# Reading a Nanobody Interface on a MerR-Family Regulator

The surface covered by the binder was built mostly from helices. Alanines, a leucine and a tryptophan gave it greasy ground, acidic residues and arginines lay among them, and proline-rich loops bordered it. The target was a MerR family transcriptional regulator from the Terrabacteria group, and the binder was a nanobody, a single antibody domain with three variable loops (CDR1 to CDR3) on a conserved framework.

Target sequence: MATERLDTEPMHVLTPPGSMPPERLYMTGDLRALTGLTRTHMDFYLREGIVQPTLRTESGYLLFDAAELETLRAVLRWREEGIAIREIRGRLGRPAAH

Starting binder sequence: QVQLVESGGGLVQPGRSLRLSCAASGYILSKSVTAWYRQAPGKQRELVASIFVPGDASYADSVKGRFTISRDNGKNTVYLQMNSLKPEDTAVYYCNVPSIRYWGQGTQVTVSS

Co-folded model of the target and the binder:
């Protein structure tokens, strides 16, 4: 497992109180490799706000932390169980933007 | 201002139980996902359990059947009941609310004879 440091800073999120070790960040390709999702399905979840990036690099790449990877895994389990996107939003507390 | 305060950690013998608490102020925990993570020395942080808005939960395979996450909405607190503790459960345990990207400071759990 690589623990590469990305040259990223929190863009809009304050650092939690106390010291935390550097956390691994994933790109969309990493999330797809870990979950088996196609680009089309990954783009759908991003477009619908079901999966949300933790931050964006200066060059525009989306980055996701471990909590977001686990959010995606939960979504996939619920979709496999036949749960609709609207209900998934409710479970995550991520309502549609109008 | 948002605060998440973990408590309930300690030193315990293998096979014993602990209950961790994550008390929040400035945010209503029932409105989004709350998760417990842990990090052992020299290892990456790993997800332990999540509780979703309706109150249902998910667990890492390594803790299924031994740990239970729950929420008390009246106290705005999420708990992690840890039974049948093993030395490999030794870690700092963190409460996290992903929607606001907020982490507590953690509580140490040490399982040793």
């Amino acid at each position: 497992m690589a623990t590469e440091r990305l040259d990223t800073e929190p863009m809009h999120v304050l650092t939690p109180p106390g010291s935390m070790p550097p956390e691994r960040l994933y790109m969309t390709g990493d999330l797809r490799a870990l979950t088996g999702l196609t680009r089309t399905h990954m783009d759908f979840y991003l477009r619908e706000g079901i999966v949300q990036p933790t931050l964006r690099t200066e060059s525009g790449y989306l980055l996701f932390d471990a909590a977001e990877l686990e959010t995606l895994r939960a979504v996939l389990r619920w979709r496999e169980e036949g749960i609709a996107i609207r209900e998934i939003r409710g479970r995550l507390g991520r309502p549609a933007a109008h | 201002q948002v605060q998440l305060v973990e408590s309930g950690g300690g030193l315990v013998q293998p096979g014993r139980s602990l209950r961790l608490s994550c008390a929040a102020s400035g945010y209503i925990l029932s409105k989004s996902v709350t998760a417990w993570y842990r990090q052992a020395p020299g290892k990456q942080r790993e997800l332990v359990a999540s509780i979703f808005v309706p109150g249902d939960a998910s667990y890492a395979d390594s803790v299924k059947g031994r740990f239970t996450i729950s929420r008390d909405n009246g106290k705005n607190t999420v708990y992690l009941q840890m039974n049948s503790l093993k030395p490999e459960d030794t870690a700092v345990y963190y409460c996290n609310v992903p929607s606001i990207r907020y982490w507590g400071q953690g509580t140490q759990v040490t399982v040793s004879s």

Residues are numbered sequentially along each chain shown. All structures and binding effects described here, however reasonable they look, were computed and not measured.

In the starting model, binder Val33 (CDR1) packed on target Leu92, and binder Phe52 (CDR2) on target Ala74 and Trp78. Binder Asp56 (CDR2) formed a salt bridge with target Arg91, as did framework Arg45 with target Glu23. In CDR3, binder Pro98 sat against target Ala67 and binder Arg101 reached target Pro53 and Thr54.

## 1. Position 101

The first variant carried one replacement, arginine 101 to serine in CDR3, and was predicted to diminish binding. The arginine side chain had hydrogen-bonded to the backbone of target Pro53 and Thr54; Ser101 made no steady contact. The pose shifted, and binder Asp56 lost its salt bridge with target Arg91. Serine was probably too short to replace the lost reach. The starting design remained the current lead.

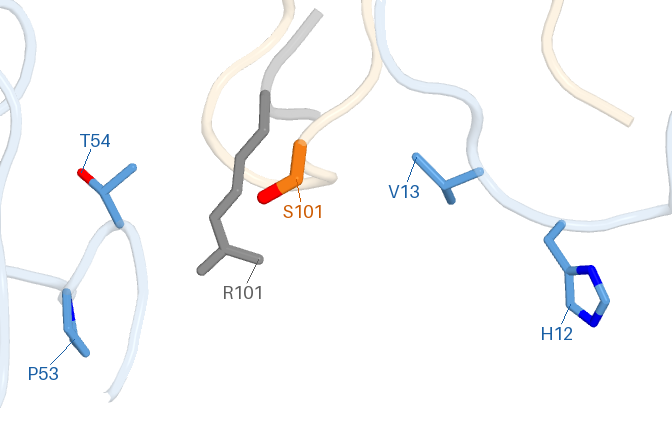
Binder arginine 101 (gray) and its replacement, serine (orange), near target His12, Val13, Pro53 and Thr54 (blue). Throughout, dashed lines are the polar contacts of just the one model drawn; a bond that most other predictions lack is treated as absent in the text.

## 2. Positions 33, 58 and 96

Three replacements came together: valine 33 to arginine, serine 58 to alanine and asparagine 96 to serine. The variant was inferior by the score, and the lead stood. Val33 had packed on target Leu92, while Ser58 and Asn96 had made only marginal contact with target Arg77 and Ala67. The model gave no dependable placement for the variant, so its new contacts could not be read. A charged arginine in place of valine beside a leucine is a plausible cause, but nothing isolated it.

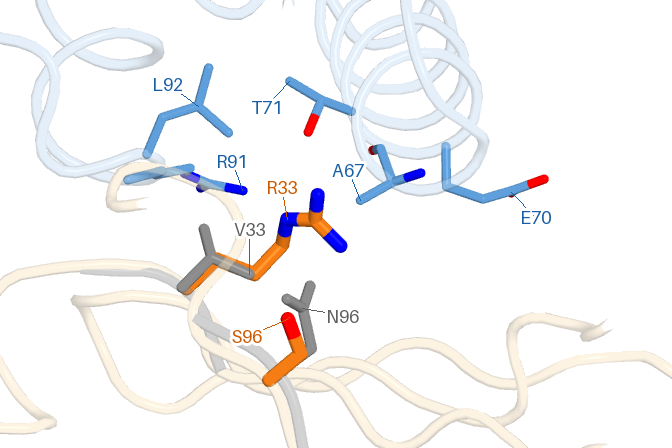
Valine 33 to arginine and asparagine 96 to serine, laid onto the earlier pose near target Ala67, Glu70, Thr71, Arg91 and Leu92.

## 3. Positions 52 and 56

This variant joined phenylalanine 52 to methionine with aspartate 56 to tryptophan, both in CDR2. It was predicted to destabilize the complex severely, and was set aside. Phe52 had lain on target Ala74 and Trp78, and Asp56 had paired with target Arg91. Together the replacements removed an aromatic ring and a negative charge, which may explain the loss, though their shares could not be separated and the new pose was unreliable.

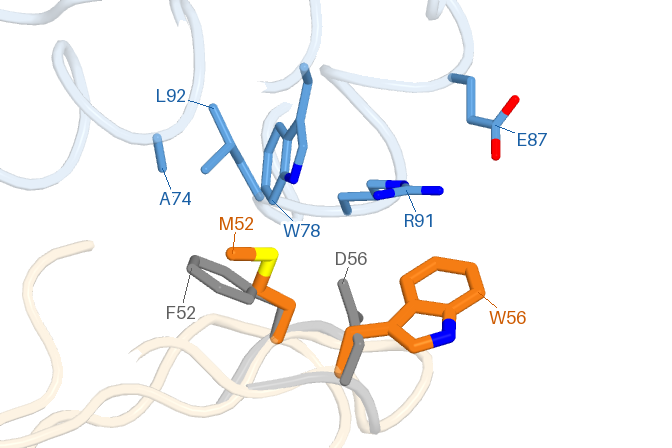
Phenylalanine 52 to methionine and aspartate 56 to tryptophan, laid onto the earlier pose near target Ala74, Trp78, Glu87, Arg91 and Leu92.

## 4. Position 101 again

Arginine 101 to histidine, made alone, outperformed the current lead in silico and became the new lead. The His101 side chain kept a hydrogen bond to the backbone of target Pro53 and still packed on target Thr54. Elsewhere, binder Ser99 bonded to target Arg94, and binder Trp103 bonded to target Asp65 and packed on target Ala67. The salt bridge between binder Asp56 and target Arg91 was lost. Histidine, shorter than arginine but still polar, apparently held enough of the old contact while the neighbors gained.

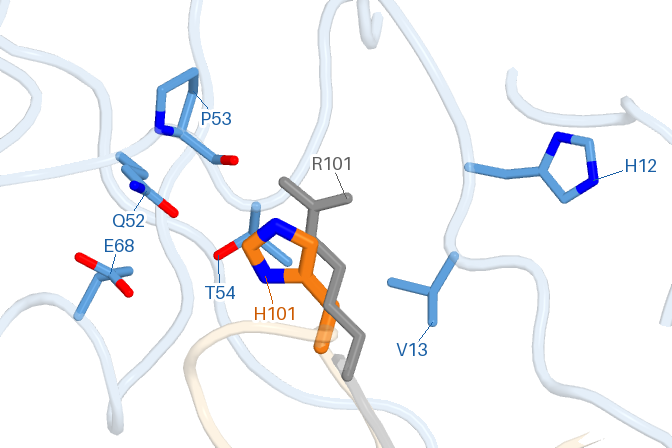
Arginine 101 to histidine, near target His12, Val13, Gln52, Pro53, Thr54 and Glu68.

## 5. Positions 52 and 58

Phenylalanine 52 to leucine was paired with serine 58 to valine. The variant underperformed by a wide margin in silico, leaving the His101 design in the lead. Phe52 had packed on target Trp78, and Ser58 had only grazed target Arg77. No trustworthy pose emerged for the pair. Losing the aromatic ring opposite a tryptophan was a likely contributor, but the valine came with it.

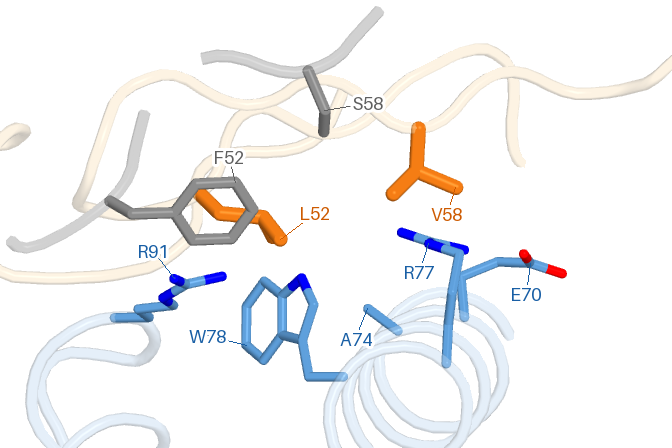
Phenylalanine 52 to leucine and serine 58 to valine, near target Glu70, Ala74, Arg77, Trp78 and Arg91.

## 6. Positions 33, 54 and 98

The replacements were valine 33 to leucine, proline 54 to valine and proline 98 to phenylalanine. Binding was predicted to diminish greatly, so none was kept. In the lead, these residues had packed on target Leu92, Arg91 and Ala67 respectively. All three new side chains were greasy, so polarity alone offered no explanation; altered size or shape may have disturbed the fit. The model could not settle the variant's position.

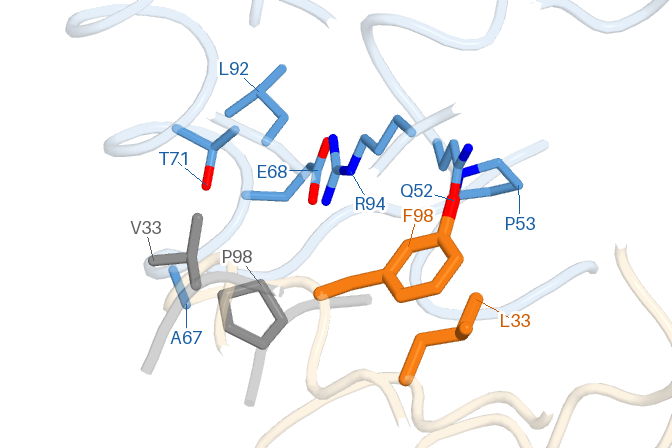
Proline 98 to phenylalanine and valine 33 to leucine, near target Gln52, Pro53, Ala67, Glu68, Thr71, Leu92 and Arg94.

## 7. Positions 52, 98 and 99

Phenylalanine 52 to tryptophan was combined with proline 98 to glycine and serine 99 to proline. The variant was far inferior by the score, and the lead was unchanged. It put at risk the packing of Phe52 on target Trp78, that of Pro98 on target Ala67, and the hydrogen bond from Ser99 to target Arg94. Tryptophan kept an aromatic character but was larger, so crowding was possible. With an uncertain pose and two CDR3 changes alongside, the cause stayed open.

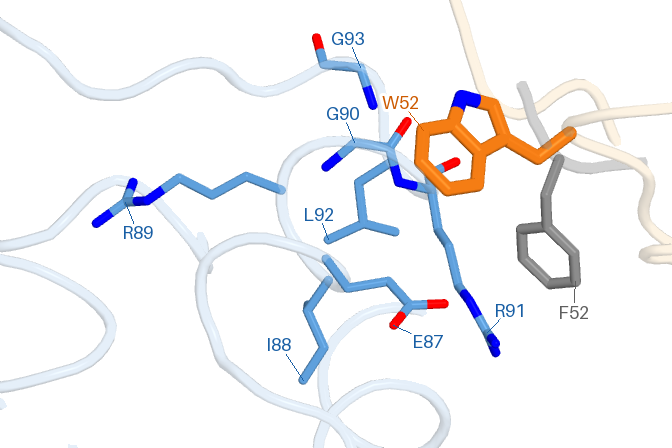
Phenylalanine 52 to tryptophan, laid onto the earlier pose near target Glu87, Ile88, Arg89, Gly90, Arg91, Leu92 and Gly93.

## 8. Positions 56 and 98

Aspartate 56 to glutamate and proline 98 to arginine together were predicted to boost binding, and both were carried forward. Asp56 had lacked a steady contact in the lead; Glu56 formed a salt bridge with target Arg77 and a hydrogen bond with target Trp78. Arg98 still packed on target Ala67 and added salt bridges with target Asp65 and Glu68, despite the like charge of target Arg94 nearby. The pose shifted: the Ser99 bond to target Arg94 and the His101 packing on target Thr54 disappeared, while binder Tyr37 gained a bond to target Asp65. The new charge pairs probably helped, but the two replacements were not tested apart.

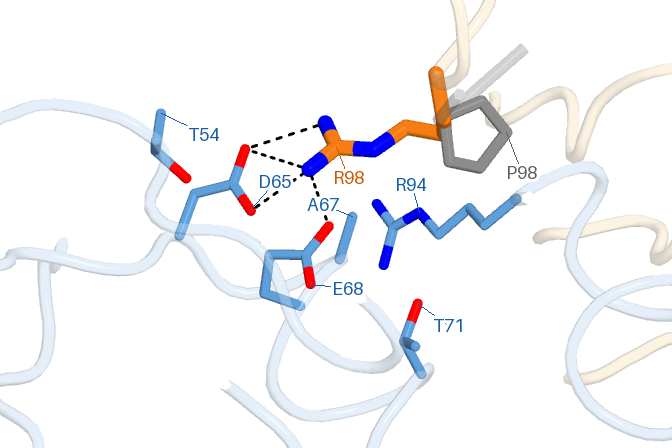
Proline 98 to arginine, near target Thr54, Asp65, Ala67, Glu68, Thr71 and Arg94.

## 9. Positions 31, 33 and 58

Lysine 31 to threonine, valine 33 to isoleucine and serine 58 to threonine formed the next variant. It was predicted to stabilize the complex further, and all three replacements entered the new lead. Ile33 packed on target Leu92 as valine had. Thr31 stayed at the margin near target Gly93, and Thr58 lightly touched target Glu70 and Arg77. After a shift in pose, binder Phe52 also packed on target Thr71. The slightly larger greasy side chain of isoleucine may have suited the leucine, but the contacts did not show which replacement mattered.

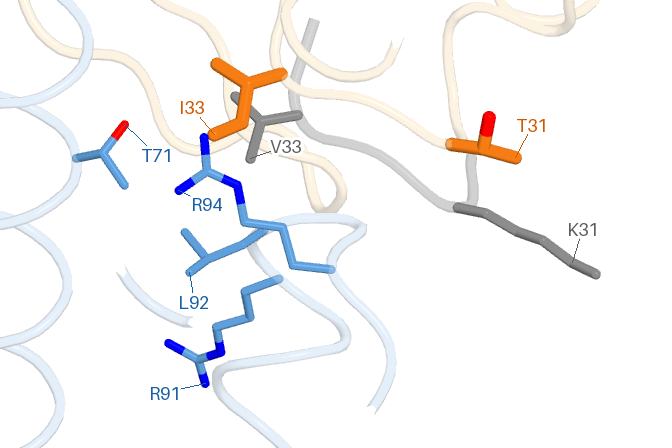
Valine 33 to isoleucine and lysine 31 to threonine, near target Thr71, Arg91, Leu92 and Arg94.

## 10. Positions 98 and 101

Arginine 98 to proline and histidine 101 to arginine restored both starting residues. This variant was predicted to destabilize the complex strongly, and the lead held. Arg101 recovered its side-chain hydrogen bonds to the backbone of target Pro53 and Thr54, where His101 had made no steady contact. Pro98, however, touched nothing steadily, and the salt bridges to target Asp65 and Glu68 were gone. Losing that positive charge opposite two acids likely outweighed the regained bonds.

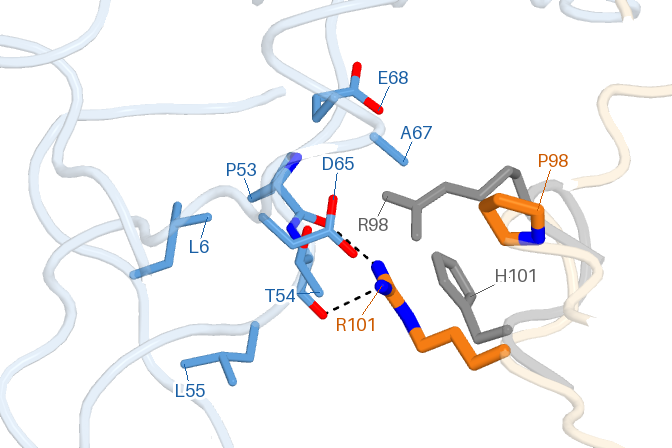
Histidine 101 to arginine and arginine 98 to proline, near target Leu6, Pro53, Thr54, Leu55, Asp65, Ala67 and Glu68.

## 11. Positions 58 and 101

With threonine 58 to leucine and histidine 101 to glycine, the variant fell far short of the current lead in silico. Leu58 packed on target Glu70, where threonine had made only light contact; position 101 had no steady contact before or after. The pose moved. A greasy side chain against an acid was a doubtful gain, but the contacts did not account for so large a loss.

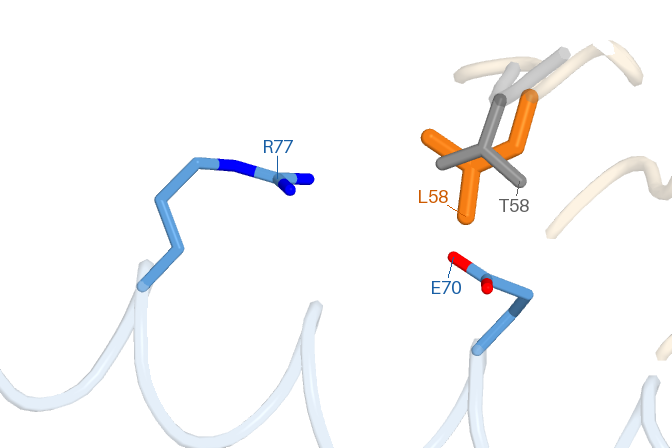
Threonine 58 to leucine, near target Glu70 and Arg77.

## 12. Positions 52, 53 and 100

Phenylalanine 52 to leucine, valine 53 to tyrosine and isoleucine 100 to leucine were made together. Predicted binding diminished sharply, and the lead was retained. Phe52 had by then packed on target Thr71, Ala74, Trp78 and Leu92. Val53 had packed on target Arg91 and shared a backbone-to-backbone hydrogen bond with it, while Ile100 had no steady contact. Loss of the ring at 52 could have contributed, but the unreliable pose and the other changes prevented a firm assignment.

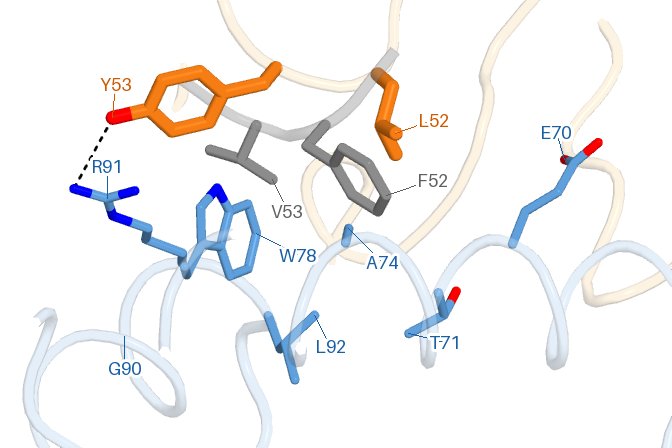
Phenylalanine 52 to leucine and valine 53 to tyrosine, near target Glu70, Thr71, Ala74, Trp78, Gly90, Arg91 and Leu92.

## 13. Positions 31, 33 and 100

Threonine 31 to valine, isoleucine 33 to proline and isoleucine 100 to arginine made a variant that was much inferior by the score. None was adopted. Ile33 had packed on target Leu92, Thr31 had barely met target Gly93, and Ile100 had touched nothing steadily. Proline's rigid ring may have disturbed CDR1, though the model offered no settled pose to confirm it.

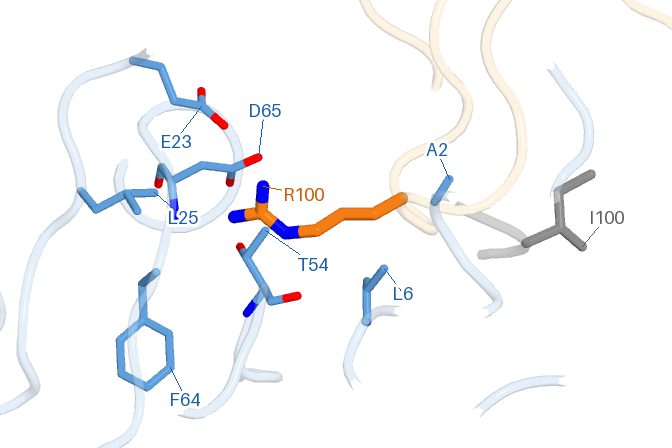
Isoleucine 100 to arginine, laid onto the earlier pose near target Ala2, Leu6, Glu23, Leu25, Thr54, Phe64 and Asp65.

## 14. Positions 33, 101 and 102

Isoleucine 33 to methionine, histidine 101 to phenylalanine and tyrosine 102 to glycine were introduced as a set. The complex was predicted to be greatly destabilized, so the lead stayed in place. Ile33 had packed on target Leu92, and Tyr102 had made slight contact with target Leu14 and Thr15; His101 had no steady partner. Glycine removed the whole tyrosine side chain, a possible cost, but the pose was too uncertain to rank the three changes.

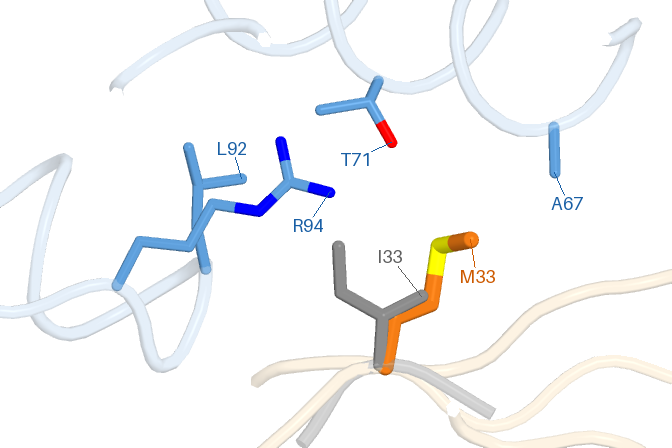
Isoleucine 33 to methionine, laid onto the earlier pose near target Ala67, Thr71, Leu92 and Arg94.

## 15. Position 52 alone

Phenylalanine 52 to leucine, now the only replacement, was predicted to diminish binding greatly. Leu52 still packed on target Trp78 and touched target Arg91, but contact with target Thr71, Ala74 and Leu92 was lost. The pose shifted: binder His101 regained target Pro53 and Thr54, while binder Tyr37 lost its bond to target Asp65 and binder Gln44 its packing on target Pro22 and Glu23. Leucine, smaller and without a ring, evidently could not cover the same ground. The lead was unaltered.

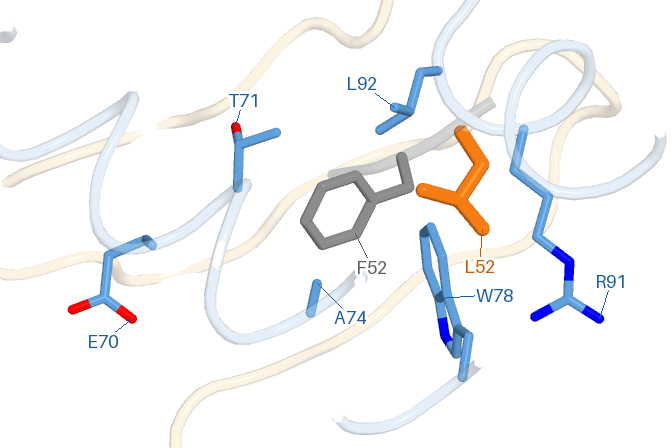
Phenylalanine 52 to leucine, near target Glu70, Thr71, Ala74, Trp78, Arg91 and Leu92.

## 16. Positions 52, 54 and 98

Phenylalanine 52 to leucine returned with proline 54 to isoleucine and arginine 98 to threonine. The variant trailed the lead by a large margin in silico and was dropped. Leucine 52 alone had already been predicted to be costly. Here Pro54 also gave up its place on target Arg91, and threonine lacked the charge that Arg98 had offered target Asp65 and Glu68. The added effects could not be measured separately, and no firm pose was found.

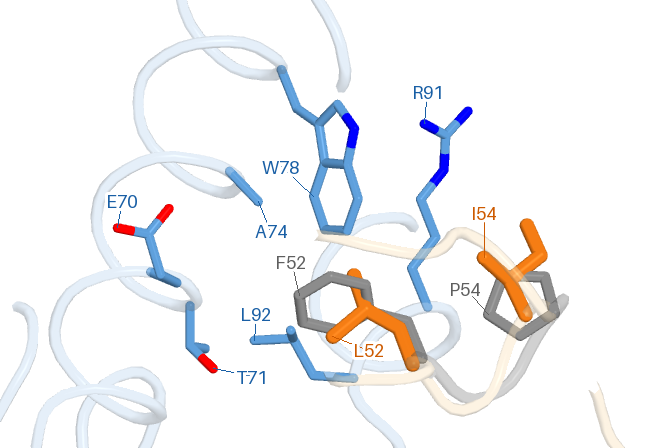
Phenylalanine 52 to leucine and proline 54 to isoleucine, near target Glu70, Thr71, Ala74, Trp78, Arg91 and Leu92.

## 17. Position 101 alone

Histidine 101 to glycine, made singly, was inferior by the score, and the lead kept histidine. Neither residue made a steady contact with the target. The pose shifted and binder Gln44 lost its packing on target Pro22, but the contacts did not truly explain the result. Glycine's greater flexibility in CDR3 was one possible reason.

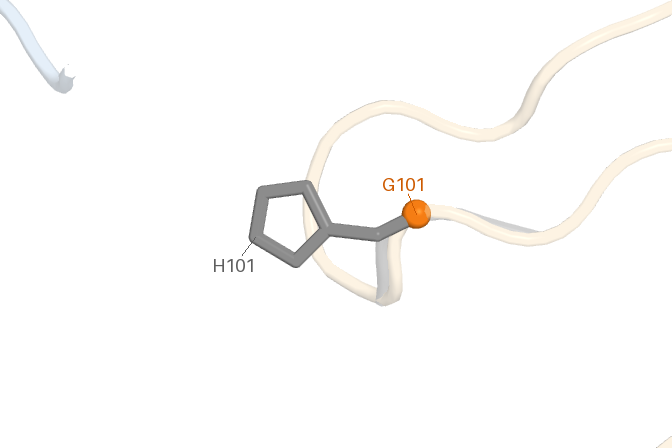
Histidine 101 to glycine, with the old binder laid onto the new pose and no target residue close enough to be drawn.

## 18. Positions 53 and 58

Valine 53 to isoleucine and threonine 58 to lysine together were predicted to destabilize the complex markedly, and neither was kept. Ile53 preserved the backbone hydrogen bond with target Arg91 and added packing on target Leu92. Lys58 formed a salt bridge with target Glu70 but sat near the like charge of target Arg77. That repulsion may have hurt, yet the contacts alone did not explain so large a drop.

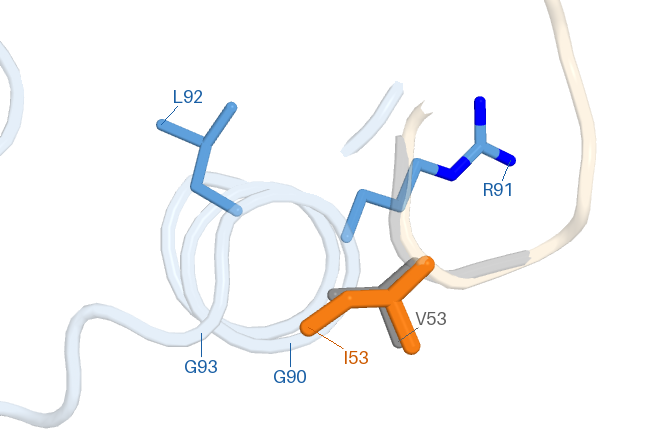
Valine 53 to isoleucine, near target Gly90, Arg91, Leu92 and Gly93.

## 19. Positions 58 and 98

Threonine 58 to tryptophan and arginine 98 to asparagine formed a variant that scored far below the current lead. Thr58 had made light contact with target Glu70 and Arg77, and Arg98 had bridged target Asp65 and Glu68. Asparagine was polar but uncharged, so those salt bridges could not persist. The bulky tryptophan may also have mattered, and the pose was not dependable.

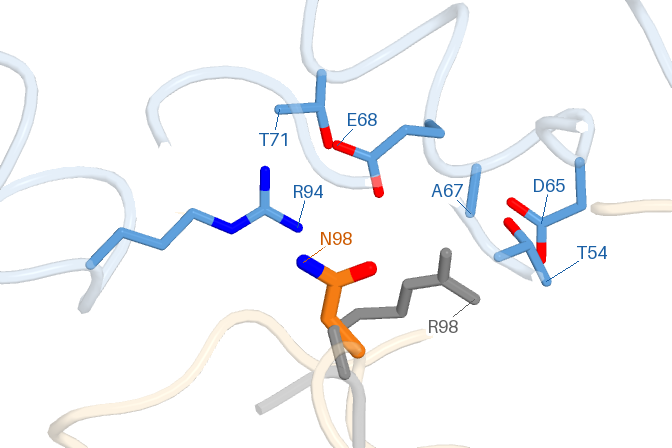
Arginine 98 to asparagine, laid onto the earlier pose near target Thr54, Asp65, Ala67, Glu68, Thr71 and Arg94.

## The best design

The overall best was the variant from trial 9, predicted to bind far better than the starting design. It carried threonine 31, isoleucine 33, glutamate 56, threonine 58, arginine 98 and histidine 101.

Final binder sequence: QVQLVESGGGLVQPGRSLRLSCAASGYILSTSITAWYRQAPGKQRELVASIFVPGEATYADSVKGRFTISRDNGKNTVYLQMNSLKPEDTAVYYCNVRSIHYWGQGTQVTVSS

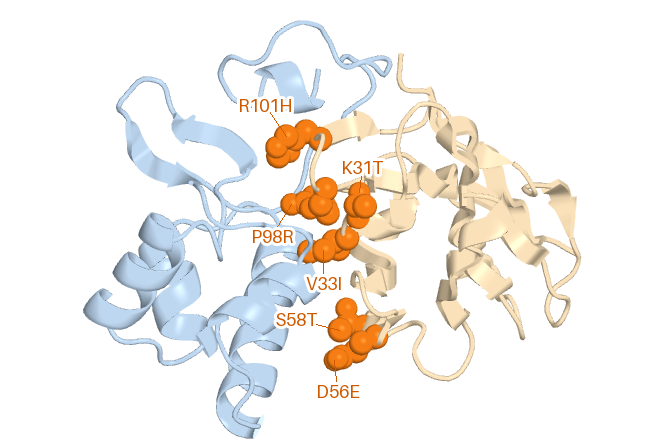
The whole final complex, with the target in pale blue, the binder in pale orange and the side chains that differ from the start as orange spheres.

## What this target wants from a binder

The predictions favor phenylalanine at binder position 52, over target Thr71, Ala74, Trp78 and Leu92. This was the clearest lesson, because leucine failed there even alone; methionine and tryptophan also fell in combinations.

They favor a branched, greasy side chain at position 33 against target Leu92. Isoleucine arrived in a gaining set, while arginine, leucine, proline and methionine appeared only in losing ones. Val53 and Pro54, both beside target Arg91, are best left alone, though no change there was tested singly.

Charge should match the target's. Glutamate 56 suits target Arg77, and arginine 98 suits target Asp65 and Glu68. The two arrived together, so their separate worth is unknown, but every later variant lacking Arg98 fared far worse, always with another change present.

At position 58, small, polar threonine is the safer choice; leucine, lysine and tryptophan all sat in losing variants. At position 101, histidine was favored over arginine in the starting background, and over glycine later, although its final contacts do not show why.

The framework also contributes: Tyr37 meets target Asp65 and Ala67, Arg45 pairs with target Glu23, and Leu47 packs on target Ala66, Ala67 and Glu70. These were never varied, so keeping them is caution, not a tested rule.